The target is the pleckstrin homology (PH) domain of human growth factor receptor-bound protein 7 (Grb7), a signalling adaptor.

Target sequence: FPEIQGFLQLRGSGRKLWKRFFCFLRRSGLYYSTKGTSKDPRHLQYVADVNESNVYVVTQGRKLYGMPTDFGFCVKPNKLRNGHKGLRIFCSEDEQSRTCWLAAFRLFKY

Starting minibinder, 69 residues: MIEKEYEYDKKDFKNDQEYIQKLFDDIIISIADKDGSGIWVLDITPELLSKNDKKVKYRVTTRLRRLEQ

In silico complex, binder last:
């Protein structure tokens, strides 16, 4: 089972809270590490079950939306209980990286 | 294609980029998607309609398509 992993920037709450986290995708969902590249369960934060979420690829994210790169995507859980707080916004460093993440998501959804 | 108008109070934001970020979030929340698991391409074209001392208003064209064509 291939696991995709790598650094992504995530938008936190508040202004200018784009932070880089090591993220990885498992059968149970998408996670990021709160401590470097550690996969220790004590350092993991759960993001979403990709099979229970829609993913929106954003065009021109840097110029139009102030994202740190042009290669953004948004993970929106099907049952969004916290309004805007339930949205998870990501940016990869380049288009190839985003393409790899999207391909991995597609495999888990089909 | 969907066109909608959005209006924001300037007192709630620090700069024009914050309006755009809020607009982006509002559009994503408003998408009438169901309990699906799709991957979509979202293209947003904002047009500034007016801006005065208290308010800013945009007309936004939103295009949504499934990534796999």
């Amino acid at each position: 089972f291939p696991e995709i992993q790598g650094f992504l920037q995530l938008r936190g709450s508040g202004r200018k809270l784009w932070k880089r986290f090591f993220c990885f995708l498992r059968r149970s969902g998408l996670y990021y590490s709160t401590k470097g590249t550690s996969k220790d369960p004590r350092h993991l934060q759960y993001v979403a079950d990709v099979n229970e979420s829609n993913v929106y690829v954003v065009t021109q994210g840097r110029k139009l939306y102030g994202m740190p790169t042009d290669f953004g995507f948004c993970v929106k859980p099907n049952k969004l209980r916290n309004g805007h707080k339930g949205l998870r916004i990501f940016c990869s460093e380049d288009e190839q990286s985003r393409t790899c993440w999207l391909a991995a998501f597609r495999l888990f959804k089909y | 294609m969907i066109e909608k108008e959005y209006e924001y109070d300037k007192k709630d934001f620090k700069n024009d980029q914050e309006y755009i970020q809020k607009l982006f979030d509002d559009i994503i929340i408003s998408i009438a998607d169901k309990d699906g698991s799709g991957i979509w391409v979202l293209d947003i074209t904002p047009e500034l309609l007016s801006k005065n001392d208290k308010k800013v208003k945009y007309r936004v064209t939103t295009r949504l398509r499934r990534l796999e064509q």

The site centres on an exposed target strand running from N54 to V58. On one side lie target Y65, L87 and I89, bordered by R11, K76 and H84; on the other are F105, R106 and K109. The starting binder pairs its second strand with the exposed strand and rests its first helix against the Y65 side.

All structures and binding outcomes here are computed, and none has been measured. Each round applies mutations to the template, the best binder so far.

## Round 1

K14D, Q21E, K22E and I39L together are predicted to be neutral, so the template stays. Binder E22 gains a salt bridge to target R15 and a hydrogen bond to H84, and E21 settles against R15 and Y65. Meanwhile L39 loses isoleucine's contact with target F105, and binder F24 leaves target M67 and I89. Gains and losses may cancel; position 14 remains outside the interface.

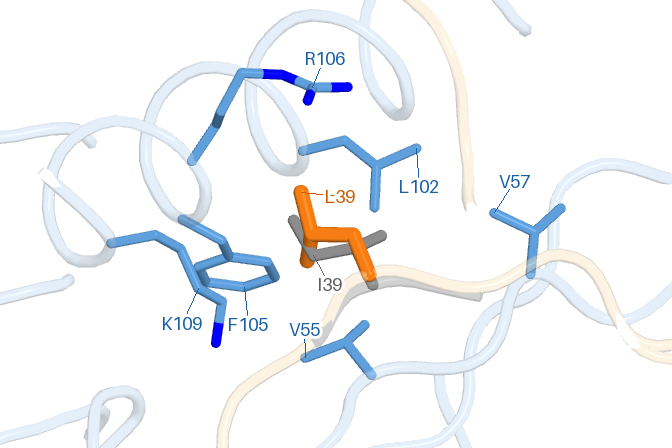
Binder I39L, with the old side chain in gray, the new one in orange and target residues including V55, F105 and R106 in blue. In every panel, a dashed line is a polar contact in that particular model; the text follows the consensus of the predictions, so the two can differ.

## Round 2

With E18K, I28L and I44L, computed binding is about level, and none is kept. Binder L28 adds target C74 to its packing against Y56 and L87. L44 still touches target Y65 but loses its backbone hydrogen bond, and binder D33 loses its salt bridge to target K76. Position 18 stays peripheral.

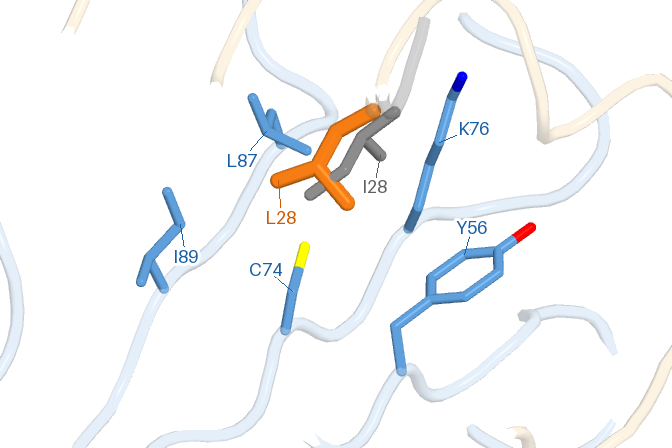
Binder I28L among target Y56, C74, K76 and L87.

## Round 3

F24L, D25Q, S37W and E68D come out far behind in the prediction and are discarded. The binder shifts and two salt bridges disappear, from D25 to target R11 and from E68 to target R106. L24 loses the ring's contacts with target V58 and M67, while W37 reaches target N51 and S53. Lost charge pairing is a plausible cause, though no mutation is isolated.

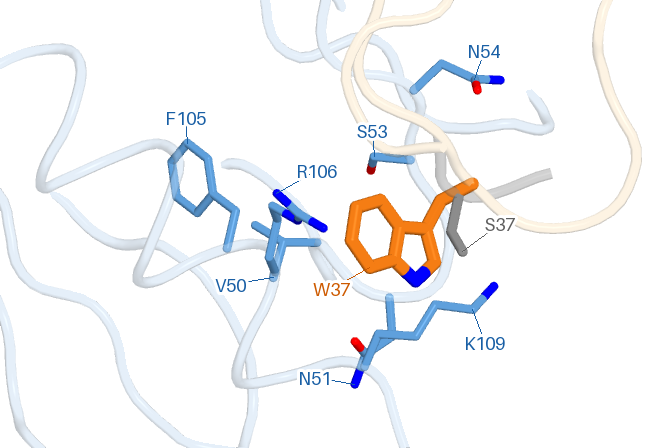
Binder S37W beside target N51, S53, R106 and K109.

## Round 4

I29L alone leaves the ranking about where it was and is not adopted. Leucine keeps the contacts with target G83 and H84 and adds L87, but binder D26 loses its hydrogen bond to H84. Either hydrophobic isomer appears to fit this end of the helix.

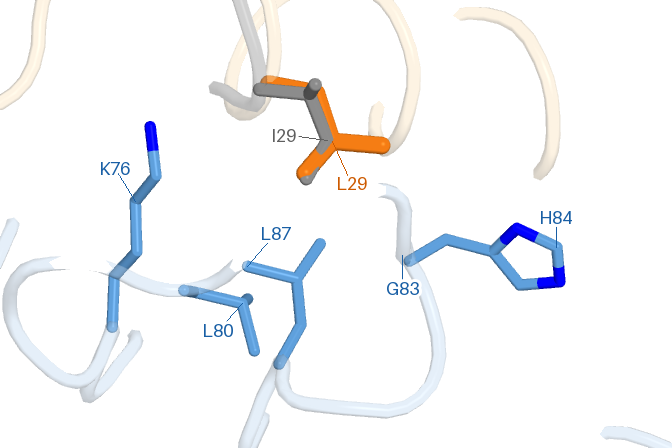
Binder I29L near target G83, H84 and L87.

## Round 5

The prediction for D35R, S37W and W40Y is neutral, leaving the template unchanged. Binder Y40 loses tryptophan's hydrogen bond to target N54 but preserves the packing on Y56 and backbone pairing with V55 and V57. W37 lies against target S53 and K109, and R35 finds no lasting partner. This suggests that S37W alone does not explain round 3.

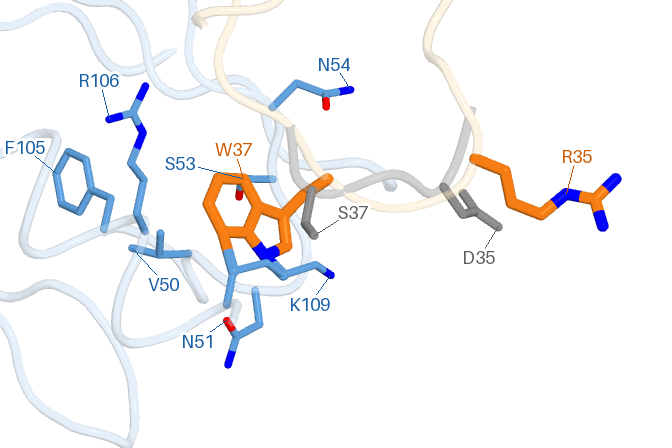
Binder S37W and D35R with target S53, N54 and K109.

## Round 6

Computed binding goes down sharply with D25T, I39L, L42P and I44N, and the set is dropped. The variant cannot be placed reliably, so its contacts are unknown. In the template, binder L42 pairs its backbone with target V57. Proline lacks an amide hydrogen and could break that pairing, although D25T also removes the charge facing target R11.

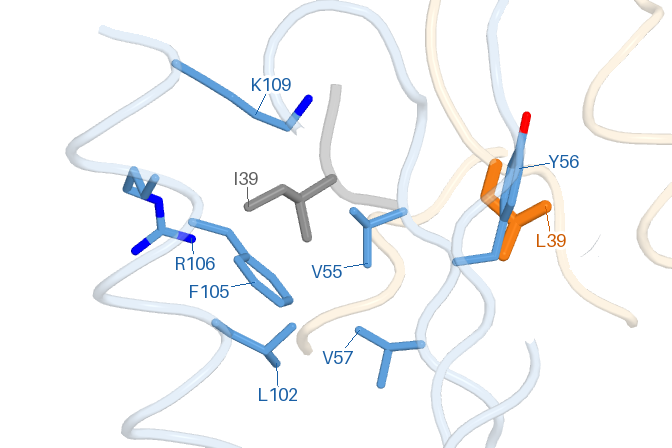
Binder I39L overlaid on the template's pose, near target V55, F105 and R106.

## Round 7

The variant carrying I31V, I39Q and V41T ranks higher and becomes the template. Where binder I39 only packed, Q39 hydrogen-bonds to target R106 and the backbone of L102. T41 moves into contact with target T59, while V31 keeps isoleucine's contacts. An amide may suit the partly polar surroundings of position 39, but the gain belongs to the three mutations together.

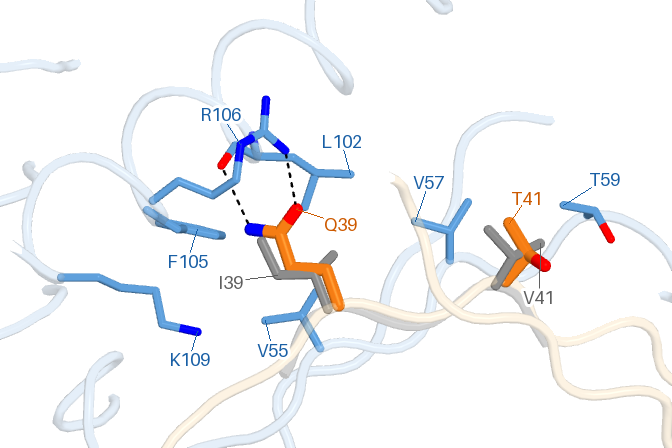
Binder I39Q and V41T with target T59, L102 and R106.

## Round 8

F24T is predicted to be beneficial and is carried forward. Phenylalanine lay against target V58, Y65, M67 and I89; the smaller threonine touches target L64 and Y65, and the binder repositions. Binder Q17 now hydrogen-bonds to the backbone of target L64, and Q21 to target R11 and the Y65 backbone. Removing the ring probably lets the helix seat differently, with new polar contacts outweighing lost packing.

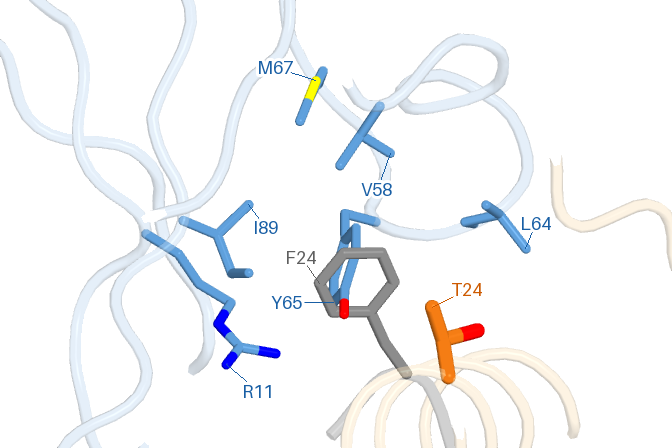
Binder F24T among target V58, L64, Y65, M67 and I89.

## Round 9

T24F, I29Q and G38Y rank far lower and are not kept. No dependable complex emerges, so any explanation rests on the template. T24F undoes the previous gain, and I29Q puts a polar group where isoleucine met target L80 and L87. G38Y adds a large ring where the binder's backbone pairs with target V55, possibly crowding it.

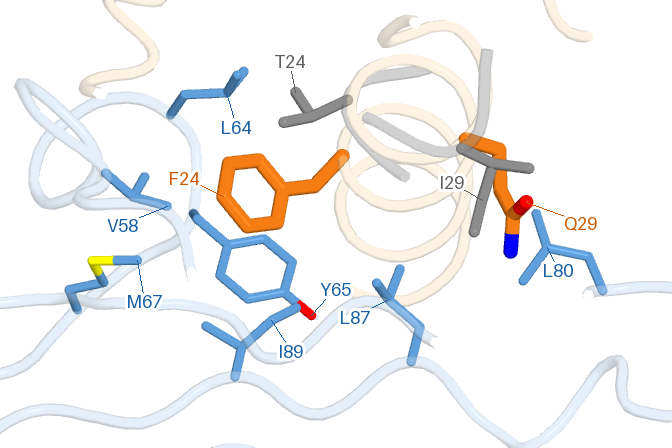
Binder I29Q and T24F with target Y65, M67, L80 and L87.

## Round 10

Q21A makes little difference to computed binding, so the template stands. Alanine gives up the hydrogen bonds to target R11 and the Y65 backbone but still touches Y65. Those bonds seem dispensable, or are offset as binder Q39 regains bonds to target L102 and R106 that are absent from the current template.

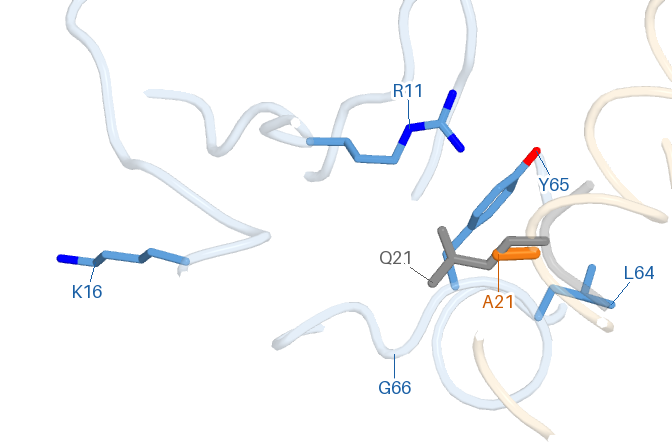
Binder Q21A beside target R11 and Y65.

## Round 11

Q39S is predicted to be neutral, and glutamine stays. In this template Q39 simply rests against target R106, whereas serine hydrogen-bonds to it. A short polar side chain apparently serves about as well as a long one.

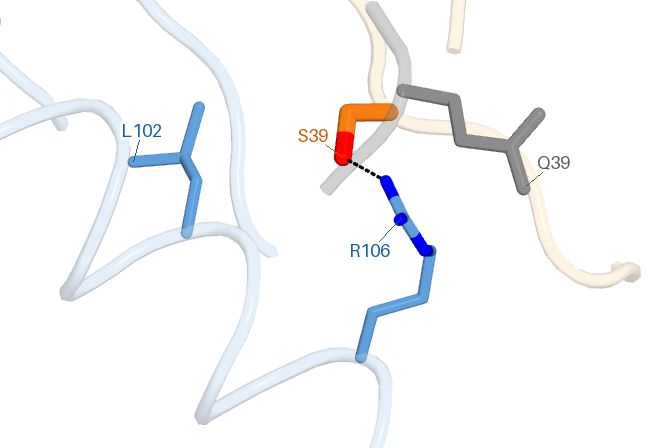
Binder Q39S with target L102 and R106.

## Round 12

Q21A, I29L, W40Y and L42I come out ahead in the prediction, and all four enter the template. Binder I42 adds packing on target V58 and further hydrogen bonding to T59. Y40 pairs with target V55 as well as V57, and the binder loop at G36 and S37 gains backbone bonds to target N78, N54 and K109. A21 and L29 retain their predecessors' packing.

Only L42I is new, the others having appeared in neutral rounds. Its β-branched side chain favors strand geometry and may firm up the pairing, but a combined effect is also possible.

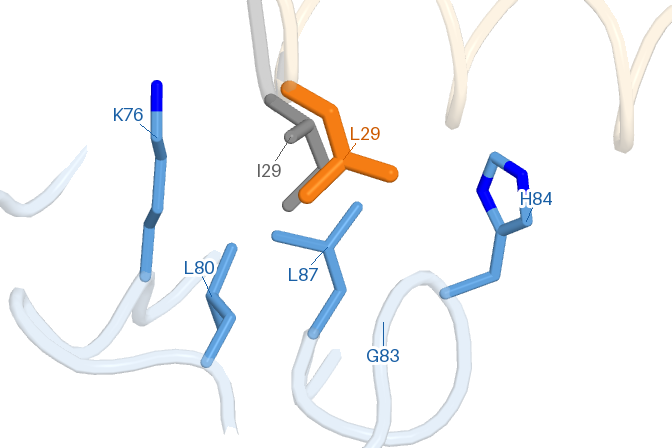
Binder I29L among target L80, H84 and L87.

## Round 13

D25V, I28M, V31T and D43S are predicted to be strongly deleterious and are rejected. Binder V25 keeps touching target L87 but loses aspartate's salt bridge to R11 and hydrogen bond to Y65. S43 loses the bonds to target T59 and Q60. Both M28 and T31 gain backbone bonds to target K76, which apparently cannot compensate, and the early part of the binder helix loses contact with target L64 and Y65.

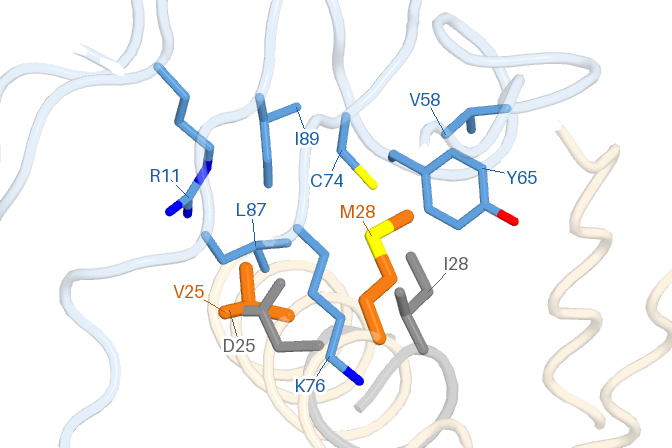
Binder I28M and D25V with target R11, Y65, C74 and L87.

## Round 14

Computed binding goes down with Q17D, so glutamine is retained. Binder Q17 hydrogen-bonded to the backbone of target L64; aspartate instead forms a salt bridge with target R15. Binder I20 and A21 also leave target L64 and Y65 for R15 and G14. The new charge seems to draw the helix toward a basic loop at the cost of a better seat.

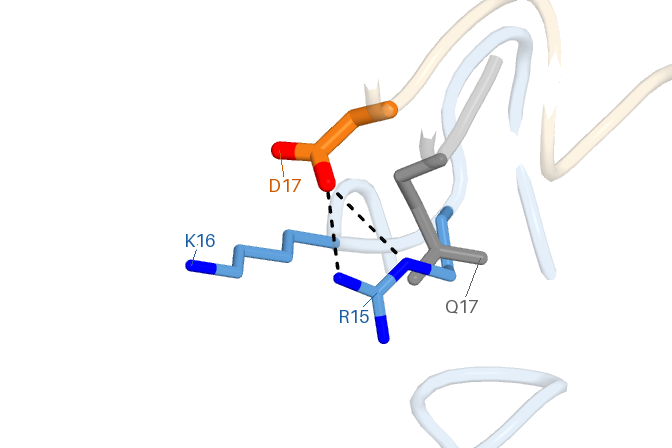
Binder Q17D near target R15 and K16, with the old binder overlaid on the new pose.

## Round 15

Q69N ranks about level with the template and is not carried forward. The binder's last residue only grazes the target, at K109 before and R106 afterward, which probably explains the indifference.

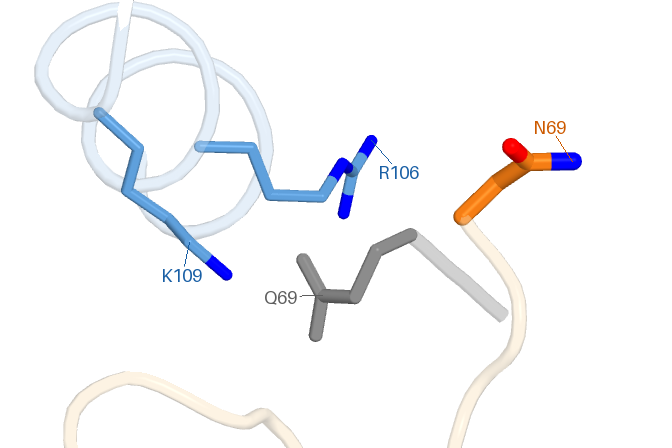
Binder Q69N near target R106 and K109.

## Round 16

Combining G38E, D43T and Q69N puts the design far behind in the prediction, and the template holds. The binder moves, E38 loses glycine's backbone bonds to target N54 and V55, and the neighbouring binder G36 and S37 lose theirs too. T43 no longer bonds to target T59 or Q60. Since Q69N was neutral alone, the likely cause is a side chain at 38, the loss of aspartate at 43, or both.

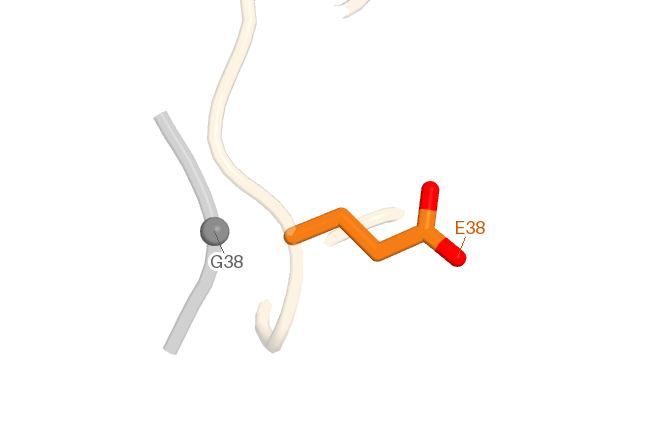
Binder G38E, with the old binder overlaid on the new pose.

## Round 17

I20Y, G36T, T41I and Q69D send computed binding steeply down and are discarded. Binder Y20 adds contact with target K63, I41 packs against target V57, and D69 stays marginal. However, T36 loses glycine's backbone bond to target N78, and the adjoining loop loses bonds to target N54 and K109. Threonine may disfavor a turn that glycine allows, although it is not tested alone.

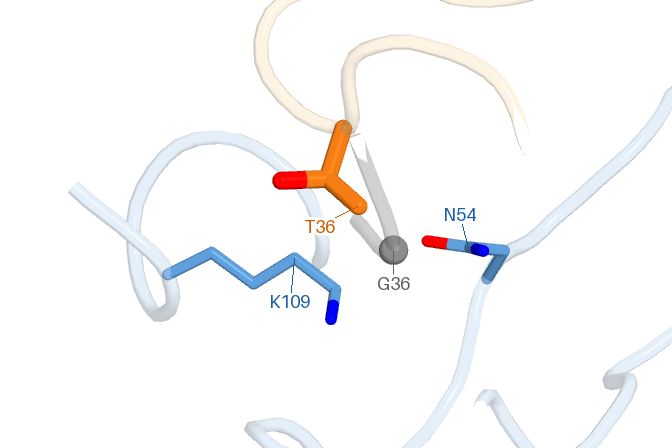
Binder G36T near target N54 and K109, with the old binder overlaid on the new pose.

## The final design

The best design is the round 12 template, which ranks far higher than the start and has a confidently predicted interface. It carries Q21A, F24T, I29L, I31V, I39Q, W40Y, V41T and L42I.

Final sequence: MIEKEYEYDKKDFKNDQEYIAKLTDDIILSVADKDGSGQYTIDITPELLSKNDKKVKYRVTTRLRRLEQ

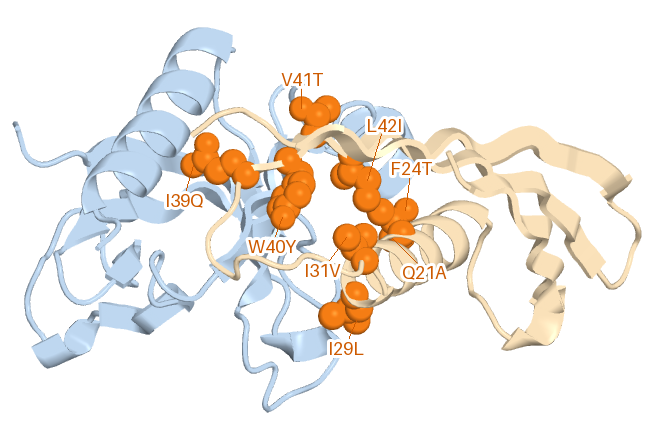
The final complex, with the target in pale blue, the binder in pale orange and side chains that differ from the start as orange spheres.

## What this target wants

The predictions favor a binder whose backbone at 38, 40 and 42 pairs with target V55, V57 and T59. Along that strand, the preferred pattern is a polar residue at 39 facing target R106, an aromatic at 40 over target Y56, isoleucine at 42, and aspartate at 43 for target T59 and Q60. Glycines at 36 and 38 appear to let the preceding loop bond through its backbone.

On the binder helix, the predictions favor glutamine over aspartate at 17 and threonine over phenylalanine at 24, both shown by single mutations. Alanine suffices at 21. Aspartate at 25 pairs with target R11, and aliphatic residues at 28 and 29 cover the patch around target L87.

The changes to avoid are proline in the pairing strand, replacement of either loop glycine, and loss of binder D25 or D43. Every variant with one of these ranks far lower, though each also carries other mutations. An added salt bridge or hydrophobic contact is no guarantee of better predicted binding, especially when it displaces the helix or costs backbone hydrogen bonds.